Reshaping a nanobody against a Zn-ribbon motif protein

The site on this Zn-ribbon motif protein poses a problem of mixed chemistry. It is built mostly from loops, where acidic side chains lie beside hydrophobic ones and exposed backbone. A binder must cover the greasy parts without stripping water from polar groups and leaving them unpartnered.

The target sequence is: MAKPNKKGPTKTVDICCSKCKTVLFKYRKGGKGALVKCFKERIVKDFTIEPATCPECGGVFARDTLIRGTPAFKIIGGKAIMK

The starting nanobody is: QVQLVESGGGVVQTGDSLMLSCTVSGHISNIFLMGWFRQTPRKQREFVAAITRRSGREIYGNSVKGRFTVSRDNAKNMVYLRMNSLKPEDTAVYFCAVQLRLPGNKIDEESMDYWGQGTQVTVSS

In silico complex, binder last:
């Protein structure tokens, strides 16, 4: 292994609707990778009314799913962005 | 800092339609959502319908879905509730309310920032 993983604080980022820019989640992102999914356990604040649906415009931005048994929102390509 | 004035309440018959109006004034630029609640003397205040100010997304309580329509006119700073197929169970005081910030996954009495004085709707059998 090139380096051991560091234990440290994860960065909290805003996950926003691509269309209307409304904040959807405050989310703990563990790395620098592209936004592909949001694990529900890492969502610090959920601003949605209906799951995976923008509270402002009603656009569906993710699919509710399990990733290796862990509950997650899998982001529909281009429907949400990280800020 | 926001003022709300309801109008359009009254006495109607079962099966009738009625439209409520709410004039919204003051510092309105920060309003996220505008909506309607209702209260009977023996029940807690119930969510009826709401609409988001920017995008016009409509959200309905289960008891009124399919019968009531919420709408808004941002040019006139008005929000409306059209009530069709009225039943005696719809008898209540109807309140206009606004919420200034994102909902935090609830639309309930505690999440509203400003309220109107209410308008009575009575549905006779």
């Amino acid at each position: 292994m090139a380096k051991p993983n560091k234990k440290g604080p994860t960065k909290t980022v805003d996950i926003c609707c691509s269309k209307c820019k409304t904040v959807l989640f405050k989310y703990r992102k563990g790395g620098k990778g592209a936004l592909v999914k949001c694990f529900k356990e890492r969502i610090v604040k959920d601003f949605t009314i209906e799951p995976a649906t923008c509270p402002e415009c009603g656009g569906v931005f993710a699919r509710d799913t399990l990733i290796r048994g862990t509950p997650a929102f899998k982001i529909i390509g281009g429907k949400a962005i990280m800020k | 800092q926001v003022q709300l004035v309801e109008s359009g309440g009254g006495v109607v018959q079962t099966g009738d339609s009625l439209m409520l109006s709410c004039t919204v004034s003051g510092h309105i630029s920060n309003i996220f959502l505008m909506g309607w609640f209702r209260q009977t003397p023996r029940k807690q205040r119930e969510f009826v319908a709401a609409i988001t100010r920017r995008s016009g997304r409509e959200i309905y309580g289960n008891s009124v879905k399919g019968r009531f329509t919420v709408s808004r006119d941002n040019a006139k700073n008005m929000v409306y509730l059209r009530m069709n197929s009225l039943k005696p169970e719809d008898t209540a005081v109807y309140f206009c309310a606004v919420q200034l910030r994102l909902p935090g996954n609830k639309i309930d009495e505690e999440s509203m920032d400003y309220w109107g004085q209410g308008t009575q709707v009575t549905v006779s059998s």

Residues are numbered sequentially along each chain, not by an antibody scheme. All structures and binding outcomes here come from computation, and none from measurement.

At the outset, the binder's CDR2 gathers around target E56, F32 of CDR1 rests on target P55 and E56, and CDR3 covers target T22, F47 and I49. Each mutant is compared with the parent sequence, meaning the best design so far. Replacements always refer to the binder.

R57->H changes a CDR2 arginine that forms a salt bridge with target E50, hydrogen-bonds to the P55 backbone and lies against E56, C57 and G58. In silico, affinity improves greatly, and this mutant becomes the parent. The histidine hydrogen-bonds to E50 and still covers C57 and G58, while binder I59 now reaches target I49. A compact ring may satisfy E50 with less crowding and less flexibility to lose, so a salt bridge is not automatically the best choice.

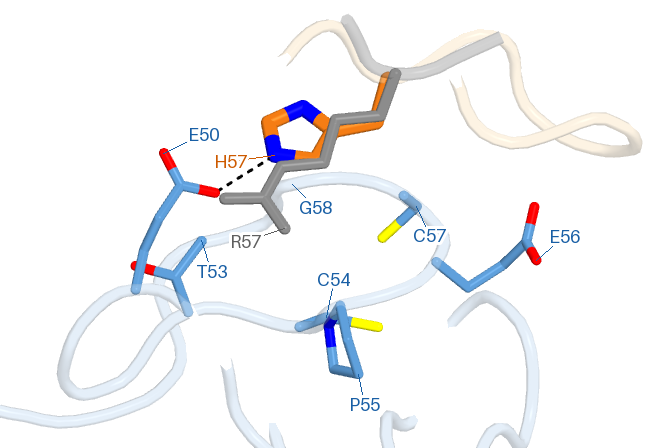
R57->H beside target E50, C57 and G58, with the old side chain gray, the new one orange and target residues blue. The close-ups each come from a single predicted structure, whose polar contacts are dashed; the text goes by what most predictions agree on, which may be fewer bonds.

N105->I alters a CDR3 asparagine that, in this parent, only brushes target D46, F47, T48 and I49. It is a predicted loss for binding. Isoleucine merely grazes D46 and I49, so it probably brings a hydrophobic group to a partly polar edge without useful burial.

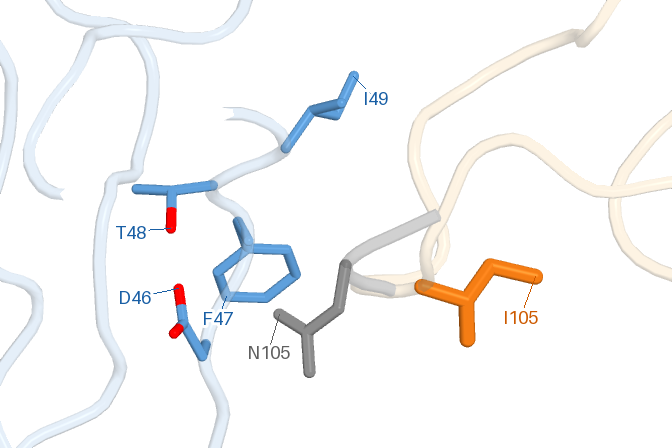
N105->I near target D46, F47, T48 and I49.

S55->K replaces a CDR2 serine that hydrogen-bonds to target E56 through both backbone and side chain, and touches C57. In the model, it seems not to matter for binding, and the parent stays. The backbone bond survives, but the side-chain bond goes, as does binder P103's contact with target I49. A positive charge near E56 may compensate.

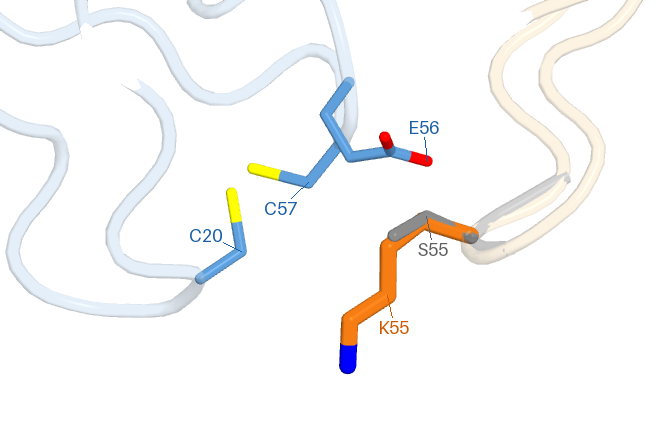
S55->K near target E56 and C57.

F32->N + L102->V + G104->V + N105->H changes CDR1 and CDR3 together. F32 rests on target P55 and E56, L102 on F47 and P55, and G104 and N105 skim the edge around D46. With these replacements, the predicted association deteriorates sharply. No reliable pose emerges. Lost hydrophobic cover is a plausible cause, but no single replacement can be blamed.

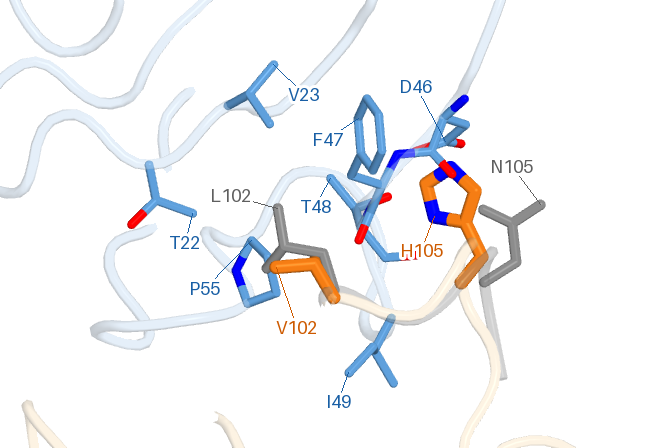
N105->H and L102->V laid onto the parent's pose, near target D46, F47, I49 and P55.

F32->Y + T52->F + R54->V + N105->Y involves all three CDRs. Besides the F32 and N105 contacts just described, T52 hydrogen-bonds to the target E56 backbone, while R54 pairs with E56's charge and hydrogen-bonds to T22 and the C20 backbone. This mutant is predicted to engage the target far less strongly than the parent. Its placement is uncertain. Removing polar partners of E56 while adding bulk may be responsible, though the effects cannot be separated.

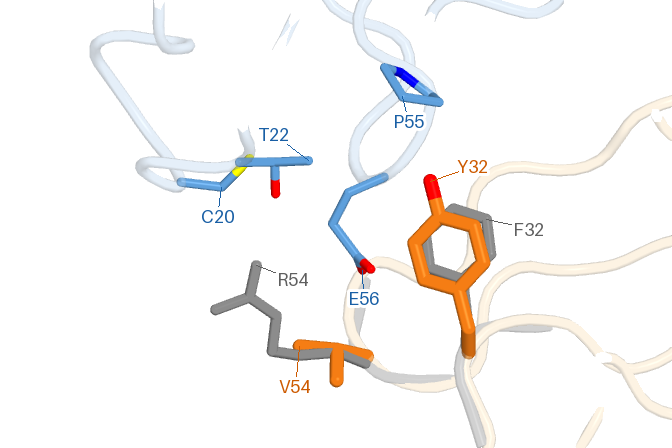
R54->V and F32->Y laid onto the parent's pose, near target C20, T22, P55 and E56.

T52->R changes just the CDR2 threonine that nestles against target E56 and bonds to its backbone. Computed affinity declines steeply, and the model finds no convincing pose. Although the charge complements E56, arginine is probably too long for a spot suited to a short hydroxyl-bearing side chain.

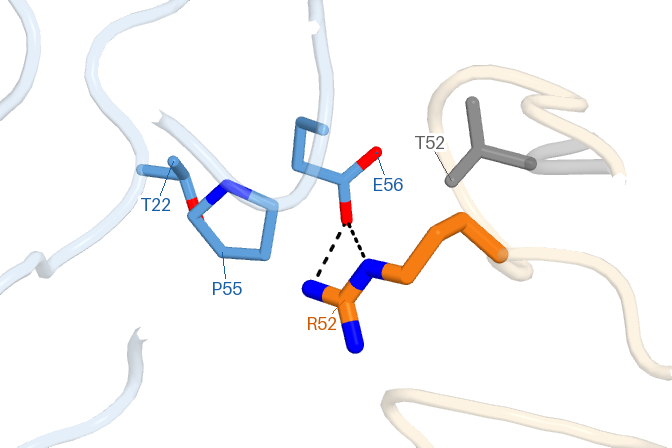
T52->R near target T22, P55 and E56.

I107->M swaps a CDR3 isoleucine that leans on target I49. The replacement is predicted to be binding-neutral and is not kept. Methionine preserves the contact; elsewhere, binder I59 gains contact with target E50, and R54 loses its bond to the target C20 backbone. A flexible hydrophobe of similar size appears to do the same job.

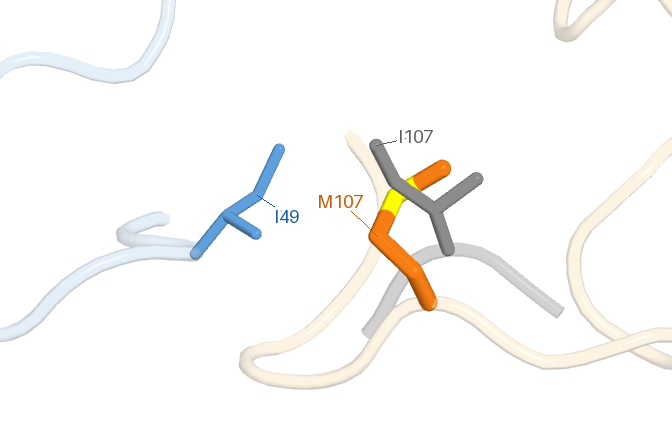
I107->M beside target I49.

S55->D returns to the serine that hydrogen-bonds to target E56. In the model, it seems to hurt binding badly, leaving no dependable pose. Aspartate would put a negative charge beside the glutamate and remove a hydrogen-bond donor, which likely explains why it fares so differently from lysine.

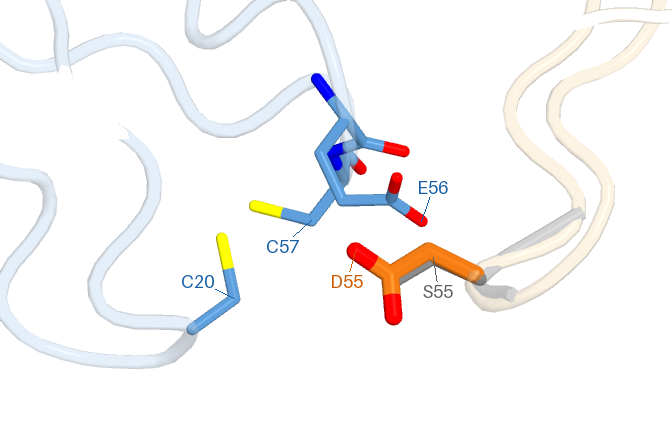
S55->D laid onto the parent's pose, near target E56 and C57.

With I107->F, at the isoleucine touching target I49, the modelled association deteriorates severely. The binder cannot be placed with confidence. Since methionine is tolerated, the trouble is probably the ring's bulk and rigidity.

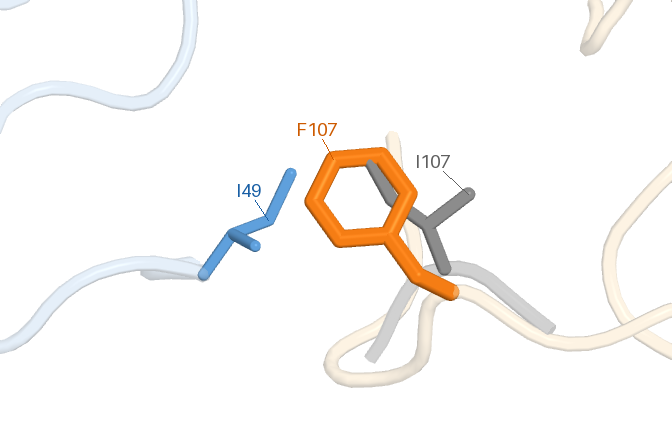
I107->F laid onto the parent's pose, beside target I49.

H57->Y replaces the histidine that bonds to target E50 and covers C57 and G58. The mutant is expected to engage the target much less strongly, and has no trustworthy pose. The larger, longer ring may be unable to sit against this loop while pointing its hydroxyl at E50.

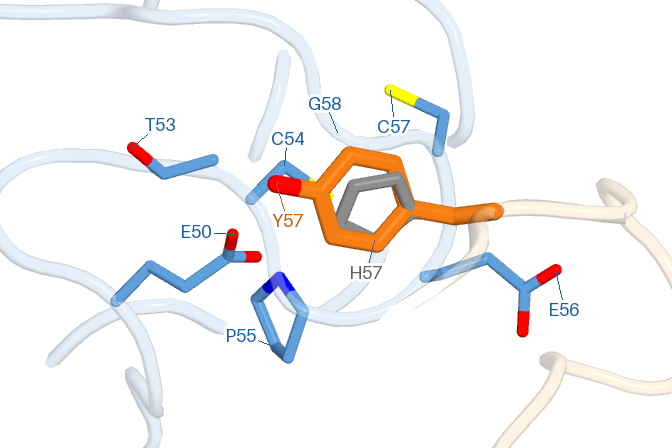
H57->Y laid onto the parent's pose, near target E50, C57 and G58.

S55->A removes the hydroxyl that bonds to target E56. In silico, affinity falls far below the parent's. Alanine keeps the backbone bond and the packing on E56 and C57, while binder R54 loses its bond to the target C20 backbone. Unlike lysine, alanine offers no charge in exchange for the hydroxyl, which suggests that E56 needs a donor or a cation here.

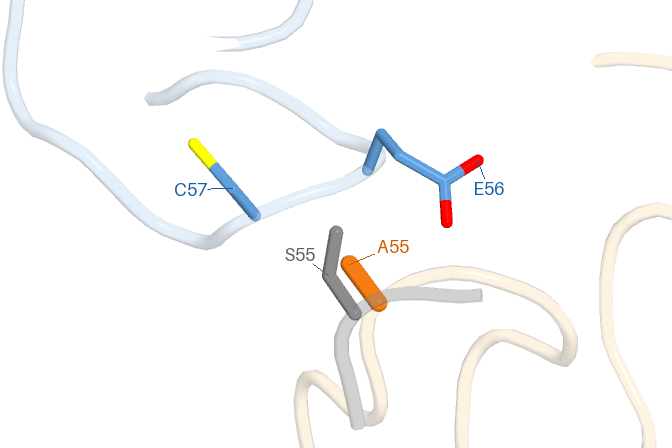
S55->A near target E56 and C57.

I59->Y + N105->K + K106->R + S111->R combines a CDR2 replacement with three in CDR3. I59 touches target I49, N105 brushes the stretch from D46 to I49, and K106 and S111 make no lasting contact. The set is a predicted gain for binding and becomes the parent. Y59 spreads over I49, E50 and P55 and hydrogen-bonds to the P55 backbone. K105 and R106 only graze the target, and R111 stays clear. Both the tyrosine and the added positive charge could suit this acidic site, but this mutant alone cannot divide the credit.

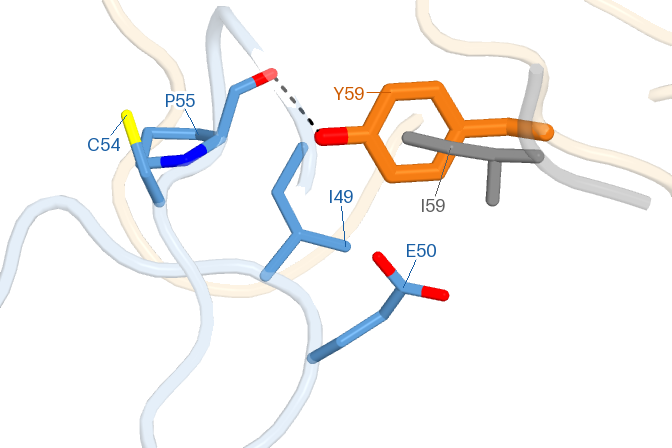
I59->Y beside target I49, E50 and P55.

Y59->I reverts only the tyrosine spanning target I49, E50 and P55. In the model, this seems to hurt binding greatly, so Y59 stays. Isoleucine reaches only I49. The reversion isolates tyrosine's value in this parent, probably its broad ring and backbone hydrogen bond, but leaves the worth of the other three replacements open.

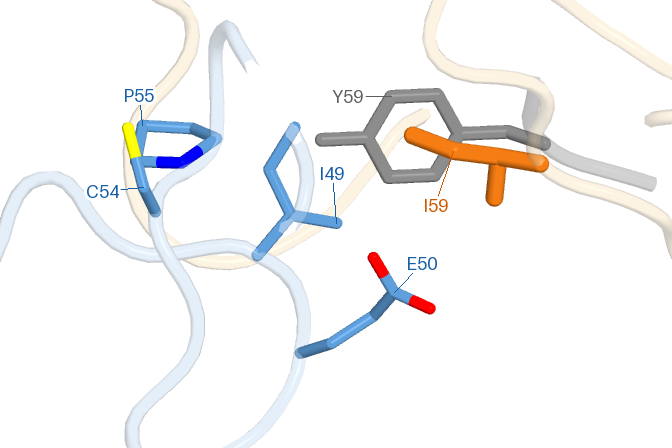
Y59->I beside target I49, E50 and P55.

R54->K changes the CDR2 arginine that lies on target E56 and hydrogen-bonds to T22 and the C20 backbone. With it, the predicted association seems to hold, and the parent is unchanged. Lysine loses those bonds and only skims E56, while binder P103 gains contact with target P55. The bonds may matter less than the retained charge, or the new packing may offset them.

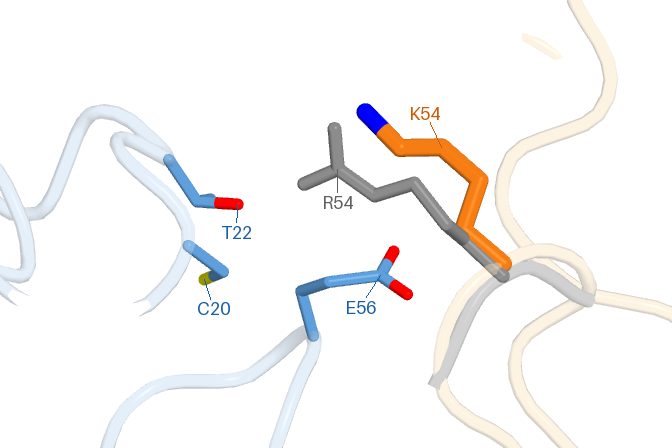
R54->K near target C20, T22 and E56.

G104->N adds a side chain to a CDR3 glycine in glancing contact with target D46 and T48. The mutant is predicted to engage the target more strongly and becomes the parent. Asparagine's own contacts remain faint and do not explain the gain. Neighboring P103 now settles on target F47 and P55, so the benefit may come through loop shape.

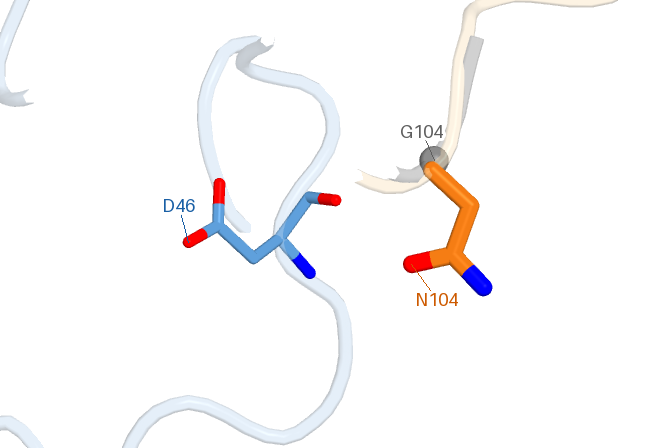
G104->N near target D46.

I107->T makes the residue resting on target I49 smaller and more polar. Computed affinity declines sharply, and the parent stays. Threonine holds no stable contact, and the pose shifts. Binder R101 gains a salt bridge with target E56, but L102 leaves target F47 and P103 leaves I49 and P55. I107 seems to anchor CDR3's hydrophobic contacts.

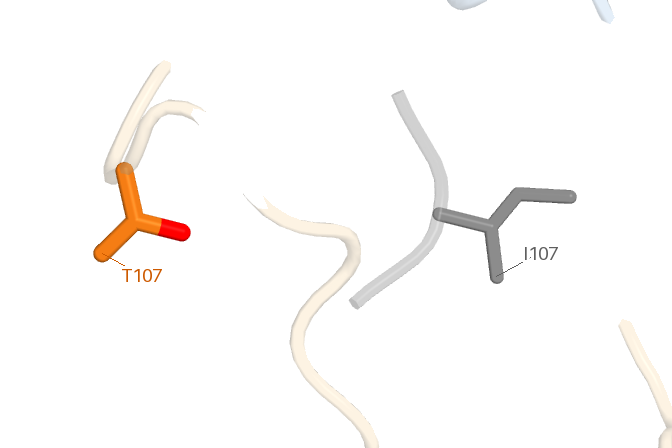
I107->T, with the parent laid onto the mutant's pose and no target residue near enough to draw.

The best design carries R57->H + I59->Y + G104->N + N105->K + K106->R + S111->R. It is predicted to bind far better than the start, with a confidently modelled interface.

Its sequence is: QVQLVESGGGVVQTGDSLMLSCTVSGHISNIFLMGWFRQTPRKQREFVAAITRRSGHEYYGNSVKGRFTVSRDNAKNMVYLRMNSLKPEDTAVYFCAVQLRLPNKRIDEERMDYWGQGTQVTVSS

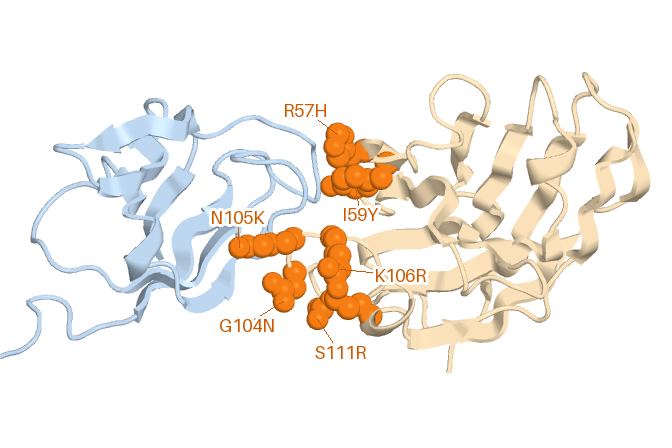
The final complex, with the target pale blue, the binder pale orange and side chains that differ from the start as orange spheres.

Around target E56, the predictions favor a short polar residue at binder position 52, a positive one at 54, and serine or lysine at 55, with F32 retained against target P55. Near target E50 and P55, they favor compact histidine at 57 and tyrosine at 59. Over target F47 and I49, they favor the hydrophobic cover of L102 and P103, supported by asparagine at 104 and isoleucine or methionine at 107. They argue against aspartate or alanine at 55, arginine at 52, tyrosine at 57, isoleucine at 105, and an aromatic or small polar side chain at 107.